User: The target is a putative acyl carrier protein homolog from Mycoplasmatota, and the binder is a nanobody. Structures and binding effects alike are computed here, using a model's own score of the interface, and nothing has been measured.
Target sequence: MNVRDVILKELRKFSNKEISDDSNIKDLNIDSLDLLQLVVTLEKNMQISISDEELLSIKTVKDIINIINKKKN
Starting nanobody: QVQLQESGGGLVQPGGSLRLSCIASGRNFKIRFMGWFRQVPGKERTFVSGIIWSSDSTYYVNSVKGRFTISRDRAKNTVYLQMNSLKPEDTAVYYCAALVSGETDYYWGQGTQVTVSS

Predicted complex (target, then binder):
Amino acid sequence: MNVRDVILKELRKFSNKEISDDSNIKDLNIDSLDLLQLVVTLEKNMQISISDEELLSIKTVKDIINIINKKKN
Amino acid sequence: QVQLQESGGGLVQPGGSLRLSCIASGRNFKIRFMGWFRQVPGKERTFVSGIIWSSDSTYYVNSVKGRFTISRDRAKNTVYLQMNSLKPEDTAVYYCAALVSGETDYYWGQGTQVTVSS
Repeated sequence: MNVRDVILKELRKFSNKEISDDSNIKDLNIDSLDLLQLVVTLEKNMQISISDEELLSIKTVKDIINIINKKKN
Repeated sequence: QVQLQESGGGLVQPGGSLRLSCIASGRNFKIRFMGWFRQVPGKERTFVSGIIWSSDSTYYVNSVKGRFTISRDRAKNTVYLQMNSLKPEDTAVYYCAALVSGETDYYWGQGTQVTVSS
């Protein structure tokens, strides 16, 4: 399963809305606690570490994808 | 590793107040989240309130909104829960929880008993 599919799977646990790469996290009704829980799940599943600066910079689904892809290099 | 120490629980009458404290101690750690959960015997531990350390965003379960206030002291790695207008249904063991950067599992305190009874 690729990085994008994993991220979308986790996002769907928090939102029933239509999700695309350009979707804004706040428009998905995902608050910052939900986002932290998502990030922690991704860190565990992919054995990566996401900094607080990176977490605070997330605005869109694409931002999450890009951060994860950089960590997997 | 990180240890969490709660204090401030006790017995109080309905309408009364208590202030819980939790201090995180250890070596070379950075808090992402600290908060409070509570547990009634025979039931699962449930979320009460929390604070995200980097953004200072606060969260509350609906049943405590307007009555409980979470706050923190960054310098002391301490989170506080001011509990006002206490009700018998607030009776529980209150557990401090923390999420630390670079780790995926919560740290838990030993719990502090809060009893609201006349």
Round one is R32L, counting residues straight along each chain. R32 sits in the binder's CDR1, where it forms salt bridges with the target's E43 and D52 and an H-bond to the backbone of I50. Predict the consequence for target engagement.

Reply: Probably much weaker engagement, so the starting design stays the current lead. The model no longer settles on a dependable placement for the nanobody. Leucine has no charge to offer two acidic residues, which likely accounts for the loss.

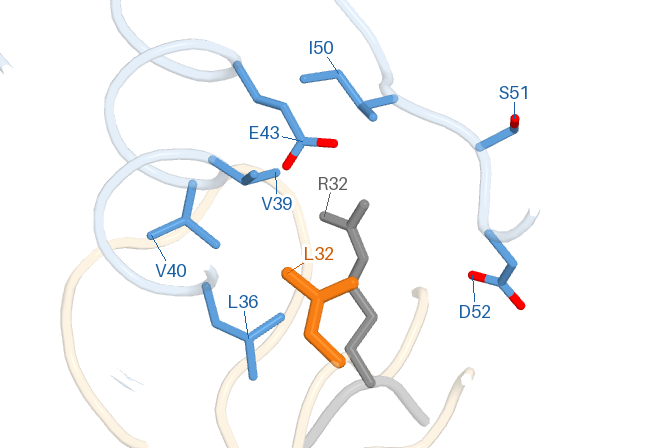
Close-up of R32L with target residues including E43, I50 and D52; the old side chain is gray, the new one orange and the target blue. Throughout, dashed lines are the polar contacts of just the one model drawn; the text follows the consensus of the predictions, so the two can differ.

User: Next, S101A in CDR3. S101 only grazes the target's D52, and the mutation removes little more than a hydroxyl. Is predicted binding preserved, improved, or reduced?

Reply: Reduced, by a large margin in the model, and the lead is unchanged. Again there is no pose to trust. So slight a contact with D52 doesn't explain so big a drop, and the cause stays open.

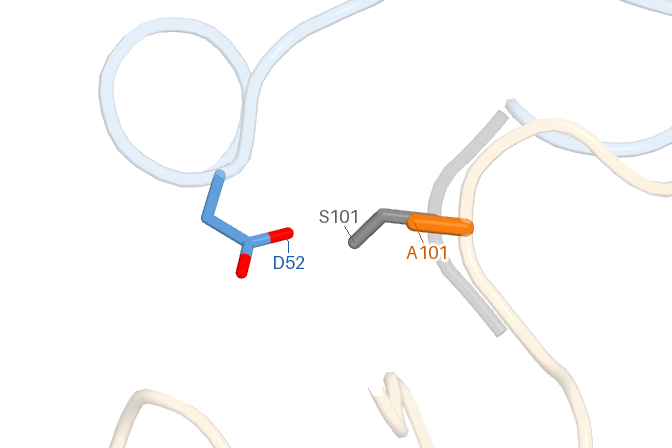
Close-up of S101A beside target residue D52.

User: Round three is F33K, back in CDR1. F33 lies against L33 and L36 of the target. What consequence does the mutation have for predicted binding?

Reply: Binding is expected to become far weaker, and F33 stays. The modelled complex loses its reliable placement. Lysine puts a positive charge where an aromatic ring had met two leucines, a poor match for a greasy surface.

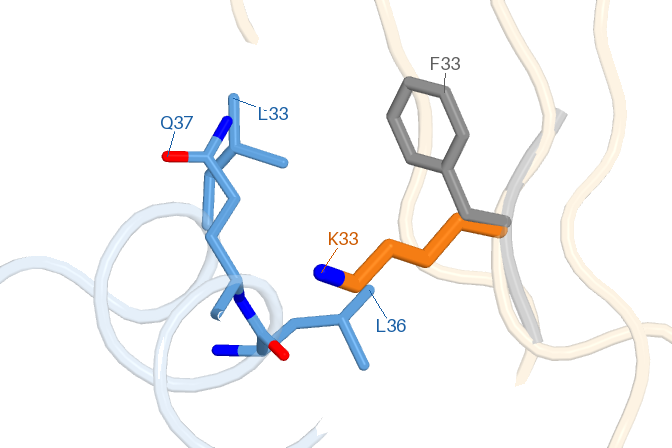
Close-up of F33K, laid onto the earlier design's pose, with target residues L33, L36 and Q37.

User: Then G102E in CDR3. G102 has no side chain and comes only marginally close to the target's S49. Predict the consequence for engagement.

Reply: Probably much weaker engagement, so G102 is kept. The model finds no convincing pose. Glutamate brings both bulk and negative charge to a spot that had neither, and either could be the problem; the contacts can't say which.

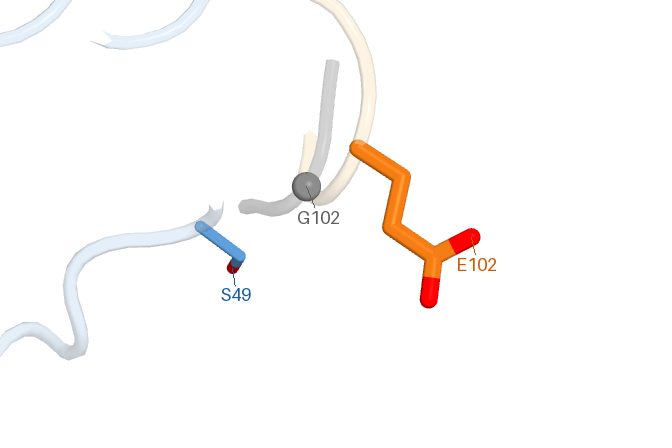
Close-up of G102E near target residue S49.

User: Round five stays in CDR3 with T104Y. T104 touches V40, E43 and K44 on one of the target's helices. Is predicted binding preserved, improved, or reduced when a small side chain there becomes a large aromatic one?

Reply: Improved, according to the model, and T104Y is carried forward into the current lead. Y104 rests against E43 and K44, though the contact with V40 is gone. Elsewhere, the binder's R32 now also lies along the target's L36. The broad ring probably covers more of the helix than threonine could.

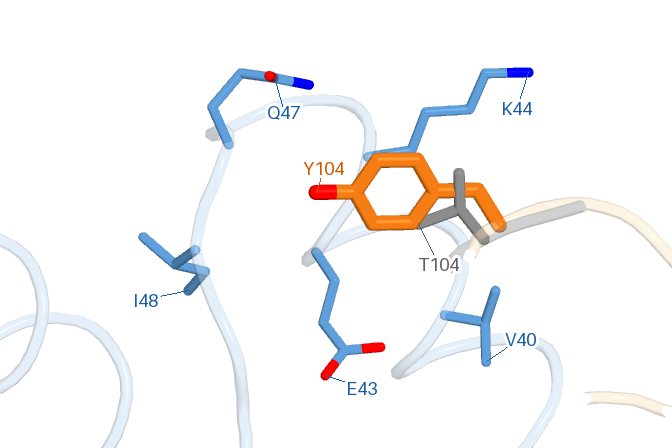
Close-up of T104Y with target residues V40, E43, K44, Q47 and I48.

User: On that new lead, try Y59V in CDR2. Y59 leans on the target's D31 and L33 and H-bonds to S32. Valine is smaller and can't make that H-bond. What consequence does this have for predicted binding?

Reply: Binding is predicted to become stronger, and Y59V joins T104Y in the lead. V59 itself keeps only D31, but its neighbours shift: I52 reaches L36, S57 takes up an H-bond to S32, and Y104 regains V40. A salt bridge between the binder's D105 and the target's K44 disappears. A smaller residue at 59 may let the rest of the surface settle closer, though that is an inference.

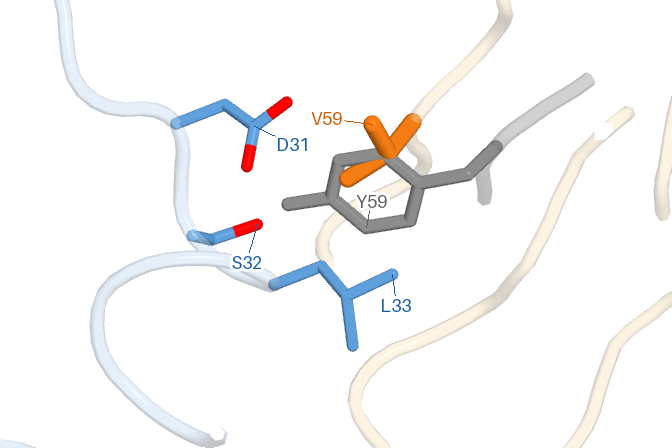
Close-up of Y59V with target residues D31, S32 and L33.

User: Now Y104R. In the current lead, Y104 touches V40, E43 and K44. Arginine is long as well, but charged, with both an acid and a lysine nearby. Predict the consequence for target engagement.

Reply: Probably much weaker engagement, so Y104 remains. R104 keeps contact with K44 alone, and no salt bridge to E43 appears. Two positive charges side by side, with the aromatic ring gone, are the likely trouble.

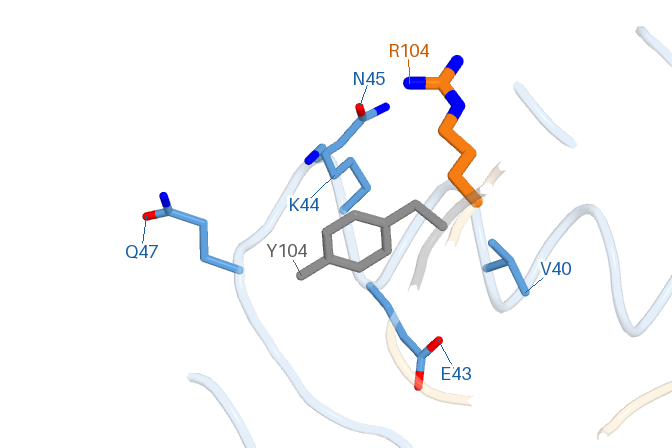
Close-up of Y104R with target residues V40, E43, K44, N45 and Q47.

User: Round eight returns to CDR1 with R32N. R32 now lies along L36, besides its salt bridges with E43 and D52 and its H-bond to the backbone of I50. Asparagine is polar but uncharged. Is predicted binding preserved, improved, or reduced?

Reply: Reduced, and severely, by the model's reckoning; R32 stays. The pose can't be relied on. Polarity alone seems not to be enough here, since asparagine is shorter and can't pair with the two acids as a charged partner.

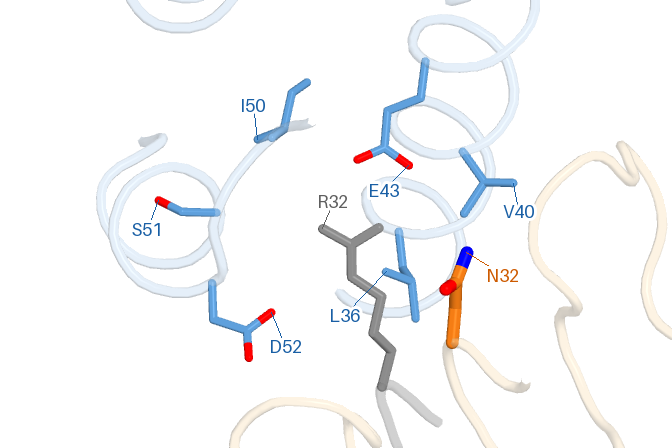
Close-up of R32N with target residues including L36, E43, I50 and D52.

User: What about S57L in CDR2? S57 H-bonds to the target's S32. What consequence does the mutation have for predicted binding?

Reply: Binding is expected to become weaker, though this is not among the largest drops. The lead keeps S57. L57 still sits against S32, but an oily side chain can't replace the H-bond, which probably explains the decline.

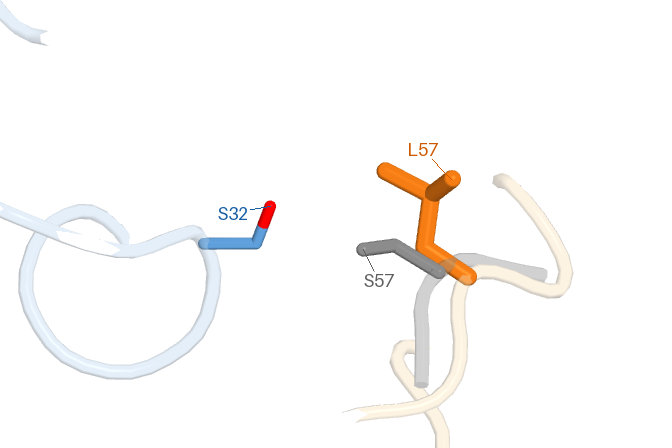
Close-up of S57L against target residue S32.

User: Then F33Y. F33 now rests on the target's L33, and tyrosine keeps the ring while adding a hydroxyl. Predict the consequence for engagement.

Reply: Probably far weaker engagement, so F33 is retained. Y33 actually touches both L33 and L36, while the binder's R32 loses its contact with L36. The contacts only partly explain so large a fall; a polar hydroxyl among leucines may be costly.

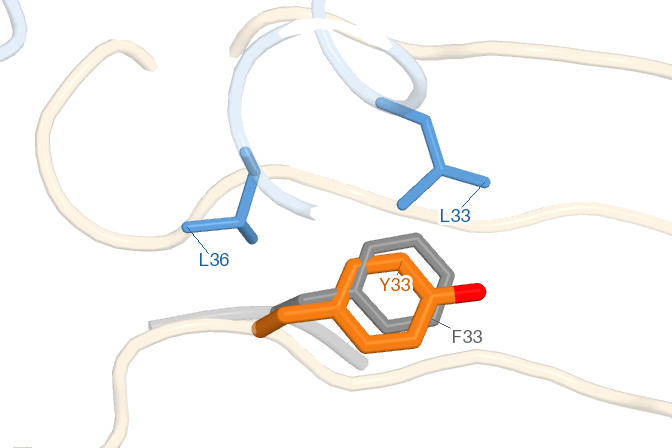
Close-up of F33Y with target residues L33 and L36.

User: Next is Y104T, which puts the starting residue back at 104, now alongside V59. Y104 touches V40, E43 and K44. Is predicted binding preserved, improved, or reduced?

Reply: Reduced, the model suggests, and Y104 stays in the lead. T104 holds on to V40 and K44 but gives up E43. Its smaller side chain likely covers less of the helix, in keeping with the gain seen when tyrosine first arrived.

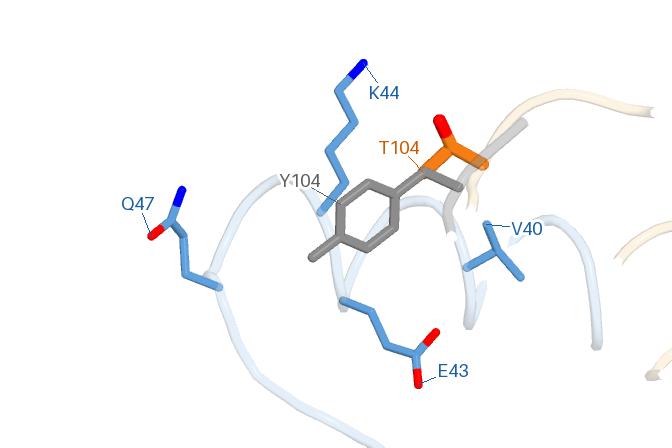
Close-up of Y104T with target residues V40, E43, K44 and Q47.

User: And F33M? F33 sits against the target's L33. Methionine is also hydrophobic, but flexible and without a ring. What consequence does it have for predicted binding?

Reply: Binding is predicted to become weaker, and F33 is kept. M33 reaches both L33 and L36, so the count of neighbours doesn't explain the result. Losing the flat, rigid ring is a plausible reason.

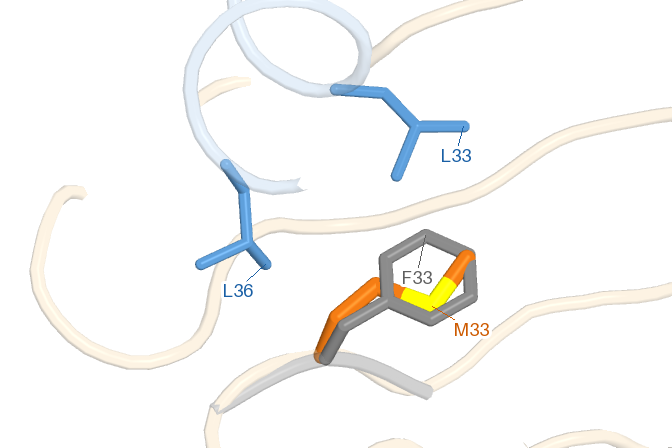
Close-up of F33M with target residues L33 and L36.

User: Now D105E in CDR3. D105 has no steady contact with the target in the current lead, and glutamate carries the same charge on a longer arm. Predict the consequence for target engagement.

Reply: Probably no real change in engagement, so the lead stands with D105. E105 does form a salt bridge with the target's K44, yet the prediction hardly moves. Perhaps that pairing lies too far out to add much.

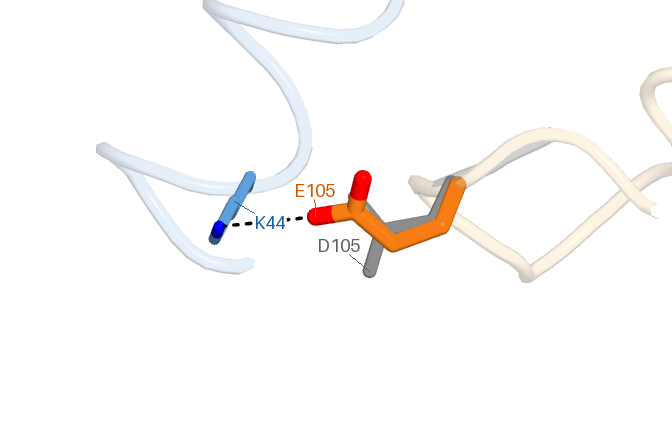
Close-up of D105E with target residue K44.

User: Round fourteen is R32E, which reverses the charge. R32 has its salt bridges with E43 and D52, its H-bond to the backbone of I50 and its contact with L36. Is predicted binding preserved, improved, or reduced?

Reply: Reduced, heavily, in the model's view, and R32 remains. No trustworthy placement survives. Glutamate would set a negative charge against two others, so repulsion is the likely cause.

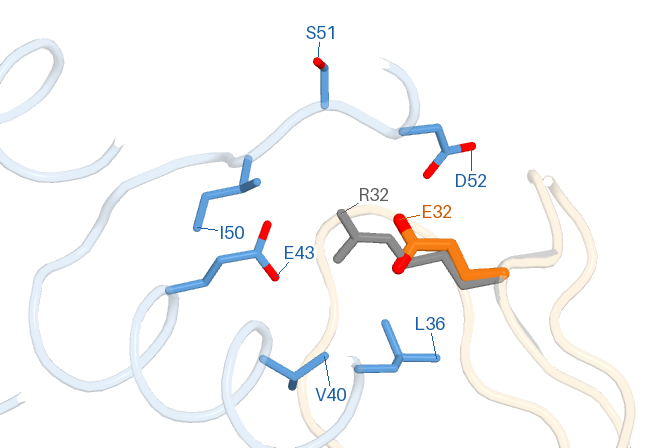
Close-up of R32E, laid onto the earlier design's pose, with target residues including L36, E43, I50 and D52.

User: Then S55T in CDR2. S55 is only just within reach of the target's L56, and threonine adds one methyl group. What consequence does that have for predicted binding?

Reply: Binding is expected to become weaker, so S55 stays. T55 does rest on L56, but the binder's V59 lets go of D31. The extra methyl may nudge the loop, trading one contact for another.

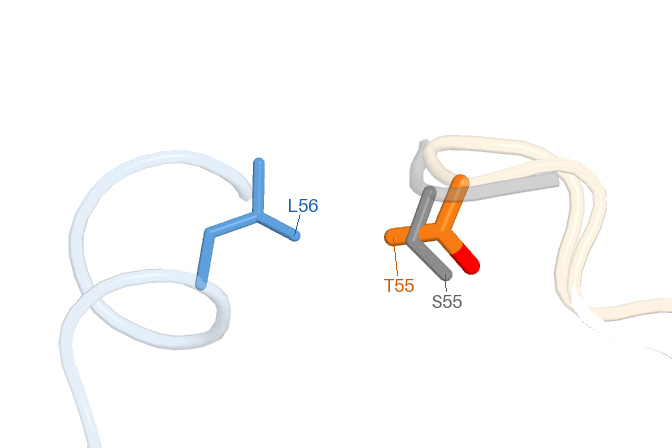
Close-up of S55T with target residue L56.

User: Next door is S54P. S54 touches the target's D52, and proline is a rigid residue. Predict the consequence for engagement.

Reply: Probably much weaker engagement, and S54 is kept. P54 touches D52, L55 and L56, and in CDR3 L99 gains Q37 and V40 while S101 H-bonds to E43. Against that, S57 loses its H-bond to S32, V59 loses D31 and Y104 loses V40. Proline's stiffness may have reshaped the loop at the expense of these contacts.

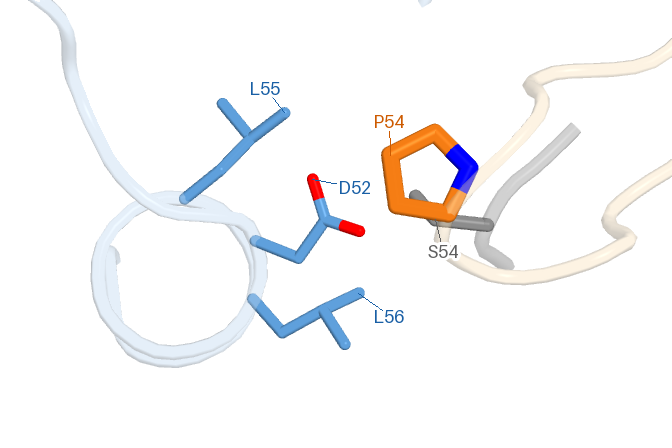
Close-up of S54P with target residues D52, L55 and L56.

User: Now S57Q. S57 H-bonds to the target's S32, and glutamine is longer but still polar. Is predicted binding preserved, improved, or reduced?

Reply: Preserved, as far as the model can tell, so the lead carries on with S57. Q57 keeps the H-bond to S32 and lies against it too. Retaining a polar group probably matters more here than length.

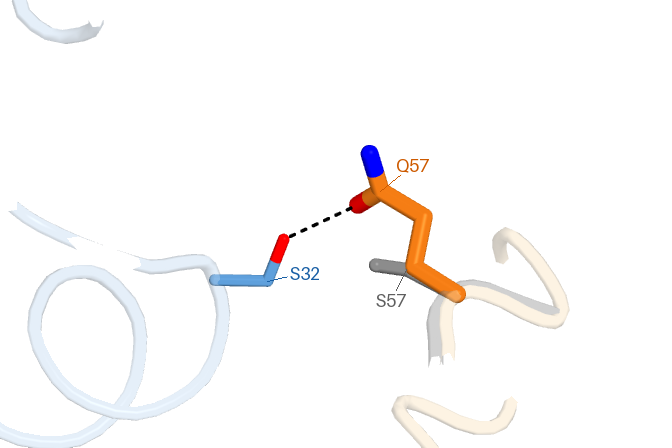
Close-up of S57Q with target residue S32.

User: Which design is the overall best, then?

Reply: The starting nanobody with T104Y/Y59V, predicted to be far better than where it began. Its computed interface is a confident one, which still doesn't show that it binds.
Final nanobody: QVQLQESGGGLVQPGGSLRLSCIASGRNFKIRFMGWFRQVPGKERTFVSGIIWSSDSTVYVNSVKGRFTISRDRAKNTVYLQMNSLKPEDTAVYYCAALVSGEYDYYWGQGTQVTVSS

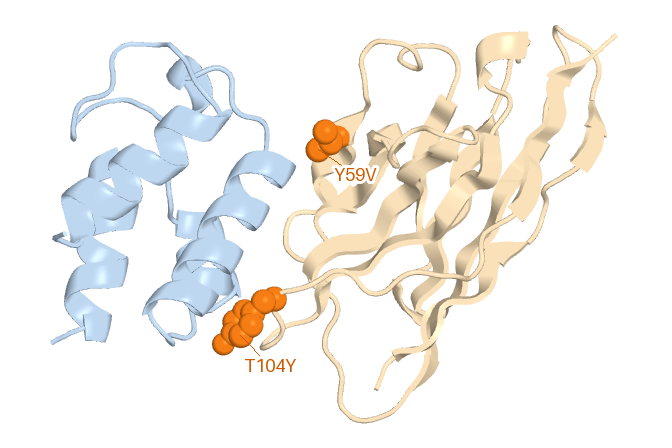
The whole final complex, with the target pale blue, the binder pale orange and the side chains that differ from the start as orange spheres.

User: What does this target want from a binder?

Reply: The predictions favor a positive charge at binder position 32, facing the target's E43 and D52. Leucine, asparagine and glutamate all fail badly there; lysine is untried. Position 33 favors phenylalanine against L33: lysine and tyrosine cost a great deal, methionine less.

At 104, a tyrosine over V40, E43 and K44 is favored above threonine, and well above arginine. At 59, compact valine beats tyrosine, perhaps through the neighbours that shift with it. Position 57 wants a polar side chain that can H-bond to S32: serine and glutamine do about equally well, leucine worse.

Avoid proline at 54 and threonine at 55, where new contacts come with losses elsewhere. Leave S101 and G102 alone as well, since alanine and glutamate there are predicted to be very harmful for reasons the contacts don't settle. At 105, aspartate and glutamate rank alike, so a salt bridge to K44 seems to add little. More contacts alone are a poor guide: F33Y, F33M and S54P all gain some at the mutated position and still fall behind.